Substitutions in a nanobody against a bacterial DUF2442 domain-containing protein

The target was a bacterial DUF2442 domain-containing protein: MLHIKSAEYVVDYKIWVAFDDGTSGEVDLDGVLSGPVFEPLKDIAVFRKVSVDPELETVVWPNGADLAPEFLKGLHNEQMQQVPKMHG

The starting nanobody, numbered sequentially rather than by an antibody scheme, was: QVQLVESGGGLVQAGGSLRLSCAASGFLFEYLVVGWYRQAPGKQRELVAAINFGDITDYADFVEGRFTISRGNAKNTVYLQMNSLSVEDTAVYYCATTMSSRLGGGYNYWGQGTQVTVSS

Predicted starting complex, target first:
Amino acid sequence: MLHIKSAEYVVDYKIWVAFDDGTSGEVDLDGVLSGPVFEPLKDIAVFRKVSVDPELETVVWPNGADLAPEFLKGLHNEQMQQVPKMHG
Amino acid sequence: QVQLVESGGGLVQAGGSLRLSCAASGFLFEYLVVGWYRQAPGKQRELVAAINFGDITDYADFVEGRFTISRGNAKNTVYLQMNSLSVEDTAVYYCATTMSSRLGGGYNYWGQGTQVTVSS
């Protein structure tokens, strides 16, 4: 099972996450924060308070929202596939 | 925005089988926790089965090996295979999802449901 070791607010709706499998990366949550649990995170003052919960071993926000590490890794991978190559 | 549509419900005789499908539109459905719930008339909605993004499954005790939750080859579909059905399985069955790591309680998106009716 994948776990989050650390997470930091970056800018806008972006966070940096480090996974316990040794990988890390930026994840953009813009456009993902919908539904009753996640809509409140659109308030940047709330969103920037992301932390890692020691029991869940994943990112949490003050309203109790959490995101599965596997979802974060999948989203990161999809976002890397949609970004033009840096060498171009 | 995840939208969910259940299908595959219907009328079946006791001992029979049905396969329910949950088709999703939306980003990254394959990485969501997906659950099947049911609600019989006069009862509270109850978990039947759940599957996470690593294909780890959980089943309610009453399933007793009769149902199997699985993901389809397409990234946007989850199934509930229901075998050895009894009248007590009669209910509306709902598909639900969450981006949360937790399997219970906090599902964010729900389908409209599909009726399963088991006759004796």

All structures and effects on binding reported here were computed, not measured.

The M99P design was set against the starting nanobody, and its predicted binding was superior. In CDR3, Met99 had packed against target Val32, Phe38, Leu67 and Phe71. Proline gave up Val32 but kept the others and a backbone hydrogen bond to target Ala68, so its ring may have helped by stiffening the loop. This design became the template, the best so far and the basis for further substitutions.

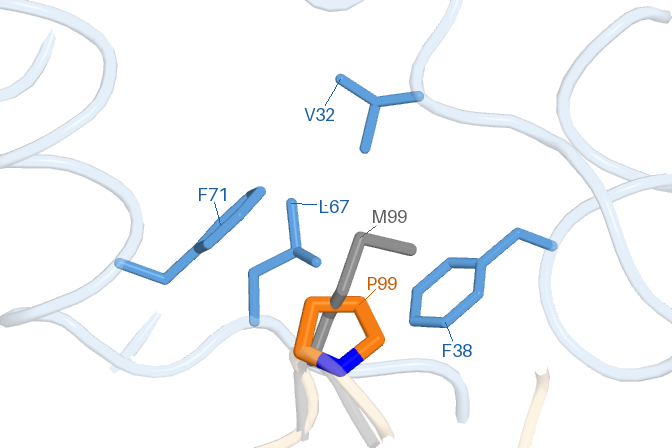
M99P, with the old side chain gray, the new one orange, and target Val32, Phe38, Leu67 and Phe71 blue. Here and below, any dashes link polar atoms that lie close in one sampled model; some don't hold up in repeat predictions, and the text doesn't count them.

F27L with P99Y was predicted to bind more loosely than the template. Tyr99 kept target Phe38 and the backbone bond but lost Leu67 and Phe71, suggesting a poor fit to this hydrophobic patch. CDR1 position 27 only grazed the target before and after, although its effect was not isolated.

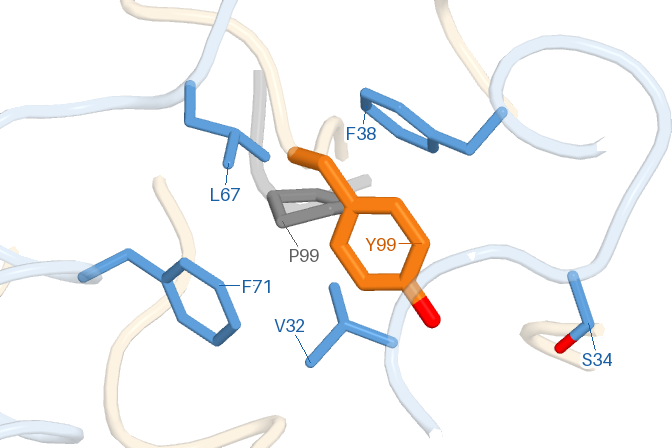
P99Y beside target Phe38, Leu67 and Phe71.

With S101A and G106E, both in CDR3, predicted affinity improved. Ala101 lost serine's side-chain hydrogen bond to target Asp66 but retained the backbone bond and the packing against Ala68. Glu106 rested against target Val37, which glycine had scarcely reached. Either could have accounted for the gain, and both entered the template.

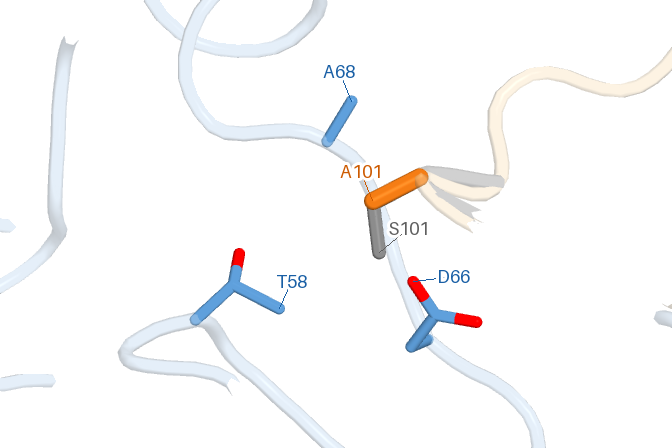
S101A beside target Thr58, Asp66 and Ala68.

N108L was evaluated, and its computed effect on binding was unfavorable. Leucine preserved this CDR3 position's contact with target Phe38 but could not make asparagine's hydrogen bond to the Ser34 backbone. That loss may have outweighed new contacts from binder Glu106 to target Pro36 and the Val37 backbone.

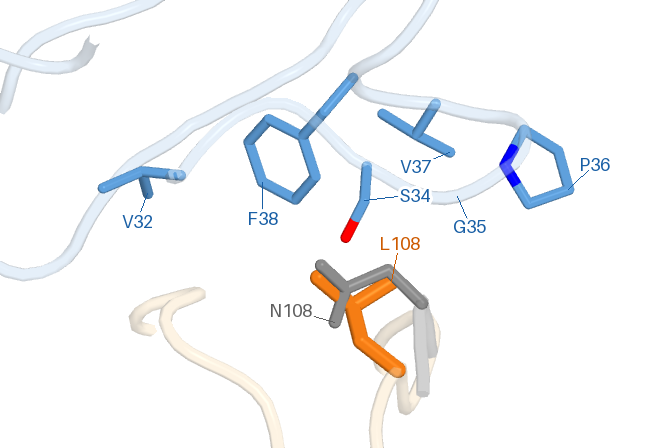
N108L beside target Ser34, Pro36, Val37 and Phe38.

Within CDR3, S100T and Y109R together decreased predicted affinity. Thr100 exchanged serine's hydrogen bond to target Asp66 for packing against Phe38 and Asp66. Arg109 bonded to the backbone of target Gly31, which tyrosine had only brushed, while binder Leu28 lost contact with target Gly74. The cost could not be assigned to either substitution.

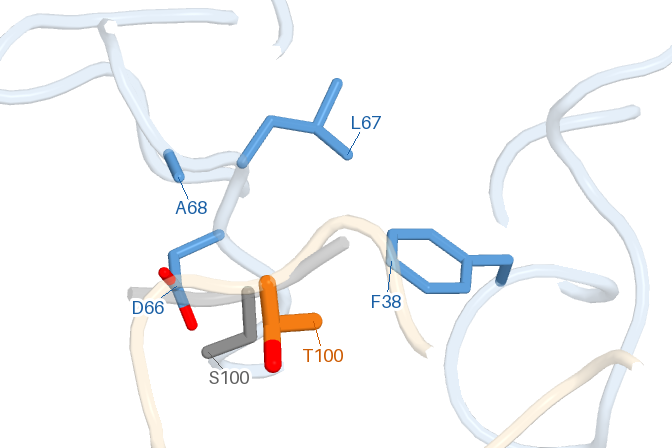
S100T beside target Phe38 and Asp66.

The modelled affinity of the S100G and E106W design stayed about level with the template, which was retained. Gly100 lost the hydrogen bond to target Asp66, and Trp106 lay against target Val37 as glutamate had. Either that bond was dispensable or the tryptophan compensated for it.

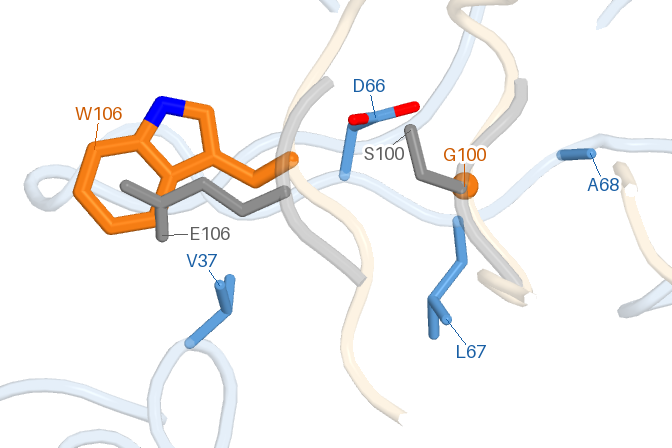
S100G and E106W beside target Val37 and Asp66.

When S100N with Y107E was compared with the template, its predicted binding was far inferior. Ser100 had bonded to target Asp66, whereas Tyr107, also in CDR3, had made no consistent contact. The variant could not be placed reliably on the target, so contacts could not explain the drop.

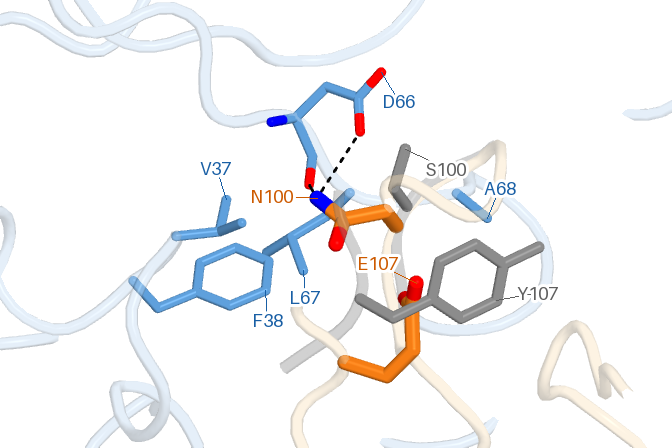
S100N and Y107E with target Val37, Phe38 and Asp66.

L28F was predicted to bind less tightly than the template. In CDR1, Leu28 had fitted against helical target residues Phe71, Gly74, Leu75 and Glu78. Phenylalanine kept only the last two, perhaps because its larger, flat ring could not settle as closely.

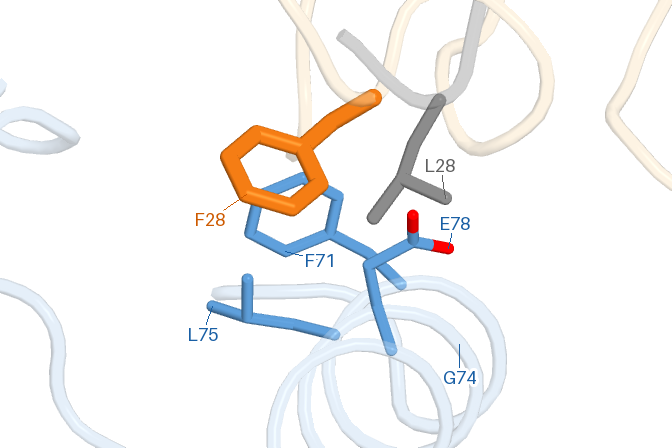
L28F beside target Phe71, Gly74, Leu75 and Glu78.

With L28G and E106T, predicted affinity worsened. Gly28 retained none of leucine's contacts with the target helix, whereas Thr106 still met target Val37. The missing leucine was therefore the likelier cause, though it was not tested separately.

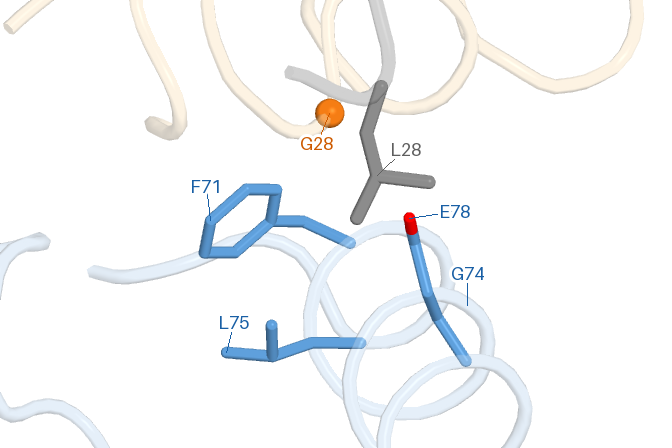
L28G with target Phe71, Gly74, Leu75 and Glu78.

F53A was assessed, and its computed effect on binding was favorable. In CDR2, Phe53 had touched target Ala68 and Glu70, and alanine kept only Glu70. Binder Leu28 and Asn108 also lost packing against target Gly74 and Phe38, respectively. These losses did not explain the gain, although a bulky ring may have been awkward beside the charged glutamate. Ala53 joined the template.

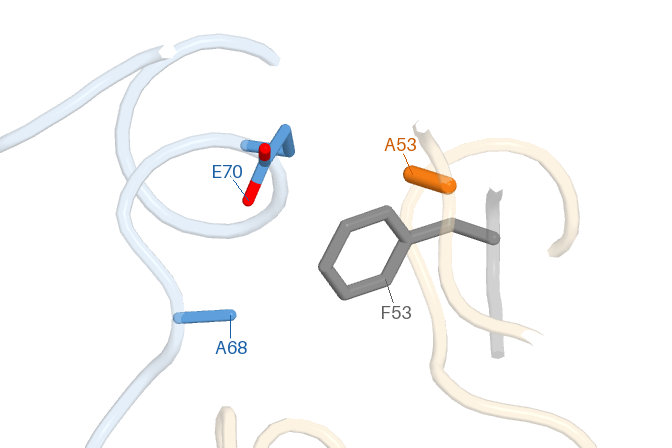
F53A beside target Ala68 and Glu70.

Within CDR1, L28V reduced predicted affinity. Leucine had packed against target Phe71 and Leu75, but valine met only Glu78. The shorter side chain apparently could not reach the hydrophobic part of the helix.

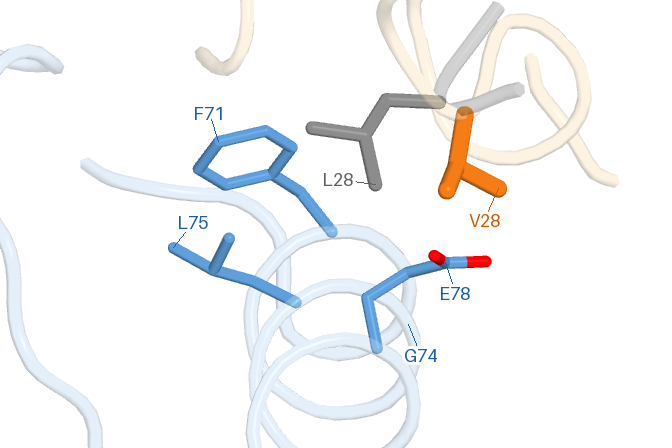
L28V with target Phe71, Leu75 and Glu78.

The modelled affinity of the N52V design sank far below that of the template. In CDR2, Asn52 had only skimmed target Met1, and valine made no stable contact, while binder Asn108 regained target Phe38. Such small changes did not account for the result; asparagine may instead have supported the loop's shape.

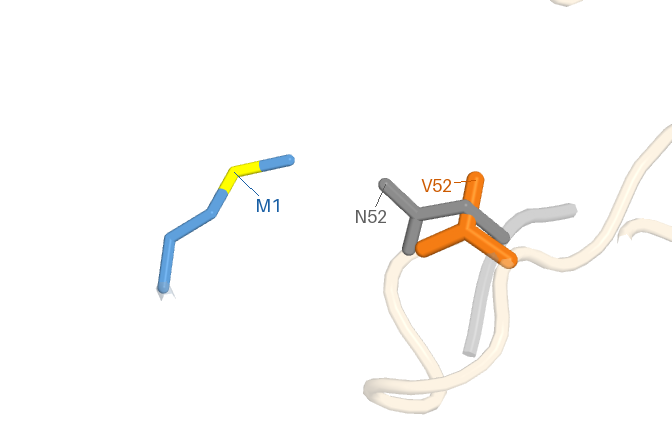
N52V with target Met1.

Set against the template, A101Y showed far inferior predicted binding. Tyrosine kept alanine's backbone bond to target Asp66 and its contact with Ala68, and also reached target Met1 and Leu56. The added contacts may have come at the price of crowding a site suited to a small residue.

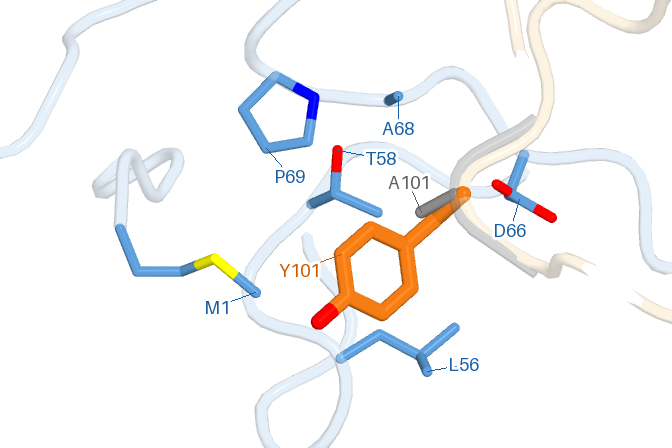
A101Y beside target Met1, Leu56, Asp66 and Ala68.

F27V was essentially indistinguishable from the template in predicted binding. Both side chains leaned against target Glu78, suggesting that the aromatic ring contributed little. The template kept Phe27.

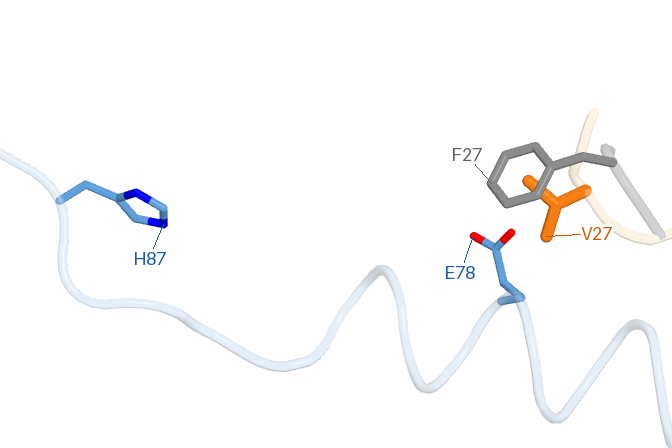
F27V with target Glu78 and His87.

With L32Y, expected affinity worsened. This CDR1 position contacted target Phe71 with either residue, and binder Asn108 regained target Phe38. The contacts left the decline unexplained, though tyrosine may have been too large for the site.

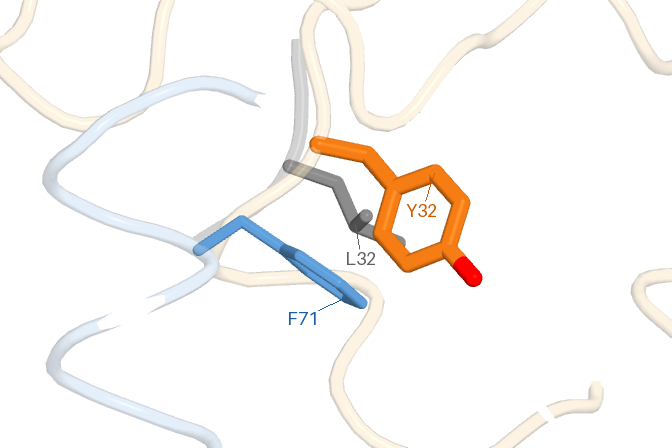
L32Y beside target Phe71.

G104R and N108Q were evaluated together, and the computed effect on binding was favorable. CDR3 position 104 made no lasting target contact as glycine or arginine. Gln108 packed against target Phe38, which asparagine only grazed in this template. Greater reach with the amide preserved was a plausible benefit, but an indirect contribution from Arg104 could not be excluded. Both were carried forward.

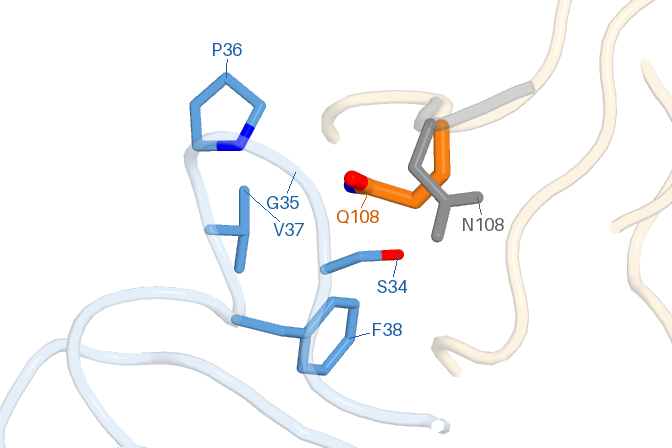
N108Q beside target Ser34 through Phe38.

Within CDR3, S100M and Q108Y lowered predicted affinity. Met100 replaced the hydrogen bond to target Asp66 with packing against Val37, Phe38 and Asp66. Tyr108 extended from target Phe38 across Gly35, Pro36 and Val37 and bonded to the Val37 backbone, while binder Glu106 lost its contact there. The two larger side chains may have crowded the same target loop.

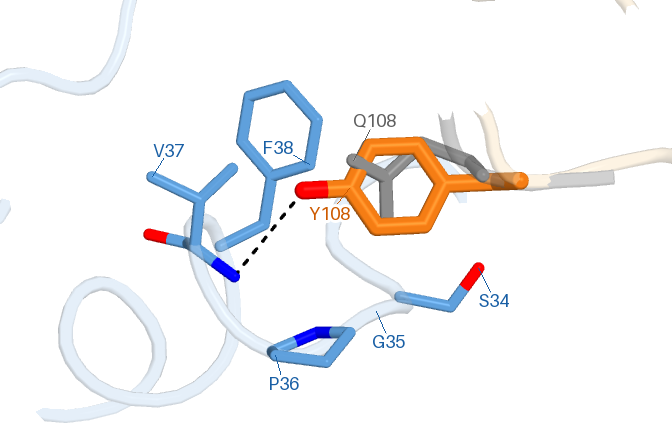
Q108Y beside target Gly35, Pro36, Val37 and Phe38.

The modelled affinity of the P99V design fell below that of the template. Valine reproduced all of proline's contacts and added target Val32, as methionine had. Since both ranked below proline, backbone restraint appeared to matter more here than extra hydrophobic contact.

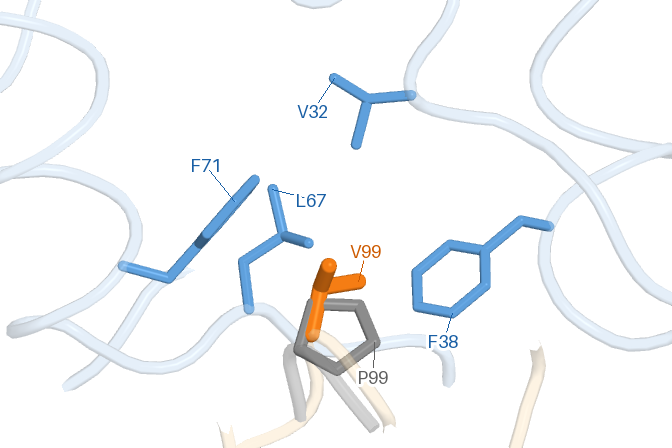
P99V beside target Val32, Phe38, Leu67 and Phe71.

Y31F with L32W was compared with the template, and its predicted binding was inferior. In CDR1, Phe31 kept tyrosine's contacts with target Glu70 and Gly74 and added Phe71. Trp32 remained against target Phe71, and binder Phe27 gained target Glu78. No lost contact explained the result. Excess bulk at position 32 would agree with L32Y, but removal of the Tyr31 hydroxyl could also have contributed.

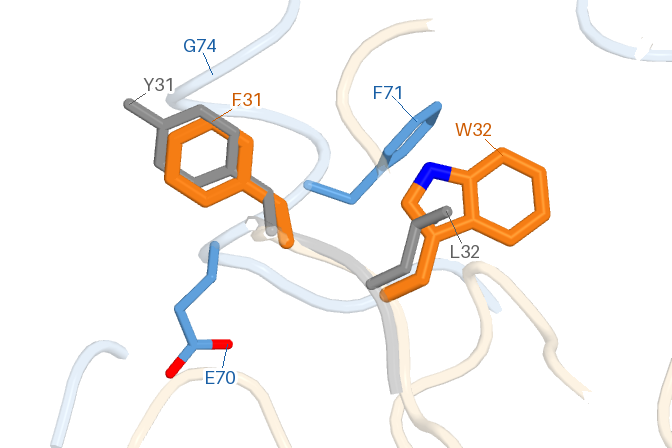
Y31F and L32W beside target Glu70, Phe71 and Gly74.

The best design overall carried F53A, M99P, S101A, G104R, G106E and N108Q. Its interface was modelled with confidence, and its predicted binding was far better than that of the starting nanobody.

Its sequence was: QVQLVESGGGLVQAGGSLRLSCAASGFLFEYLVVGWYRQAPGKQRELVAAINAGDITDYADFVEGRFTISRGNAKNTVYLQMNSLSVEDTAVYYCATTPSARLRGEYQYWGQGTQVTVSS

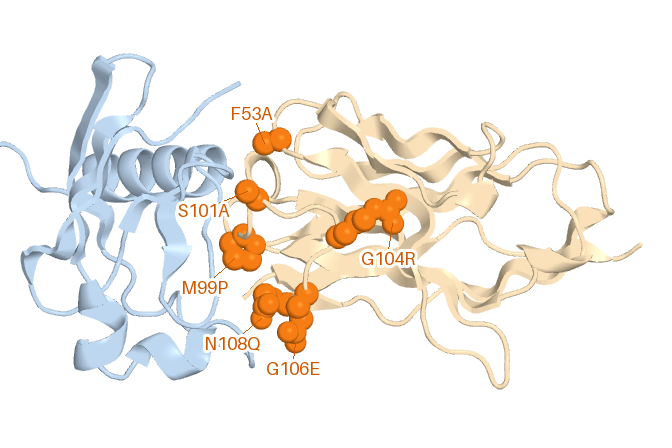
The final complex, with the target pale blue, the binder pale orange and side chains that differ from the start as orange spheres.

Taken together, the predictions favored a binder whose CDR3 followed the target segment from Gly64 to Ala68. Proline was preferred at 99, against target Phe38, Leu67 and Phe71, and a small residue at 101, with these positions making backbone bonds to target Ala68 and Asp66, respectively. Ser100 hydrogen-bonded to target Asp66, and Arg102, which was never varied, formed a salt bridge with it. Glu106 and Gln108 covered target Val37 and Phe38, although each arrived with another substitution. Along the target helix, the predictions favored leucine at binder positions 28 and 32 and alanine over phenylalanine at 53, with Tyr31 also in contact and position 27 tolerating valine.

The predictions disfavored aromatic residues at binder positions 28, 32 and 101, shortening Leu28, valine in place of Asn52, and leucine at 108. Designs that enlarged Ser100 also fared worse, though always with a second substitution. Side chains sized to their sites generally served this target better than those that simply touched more of it.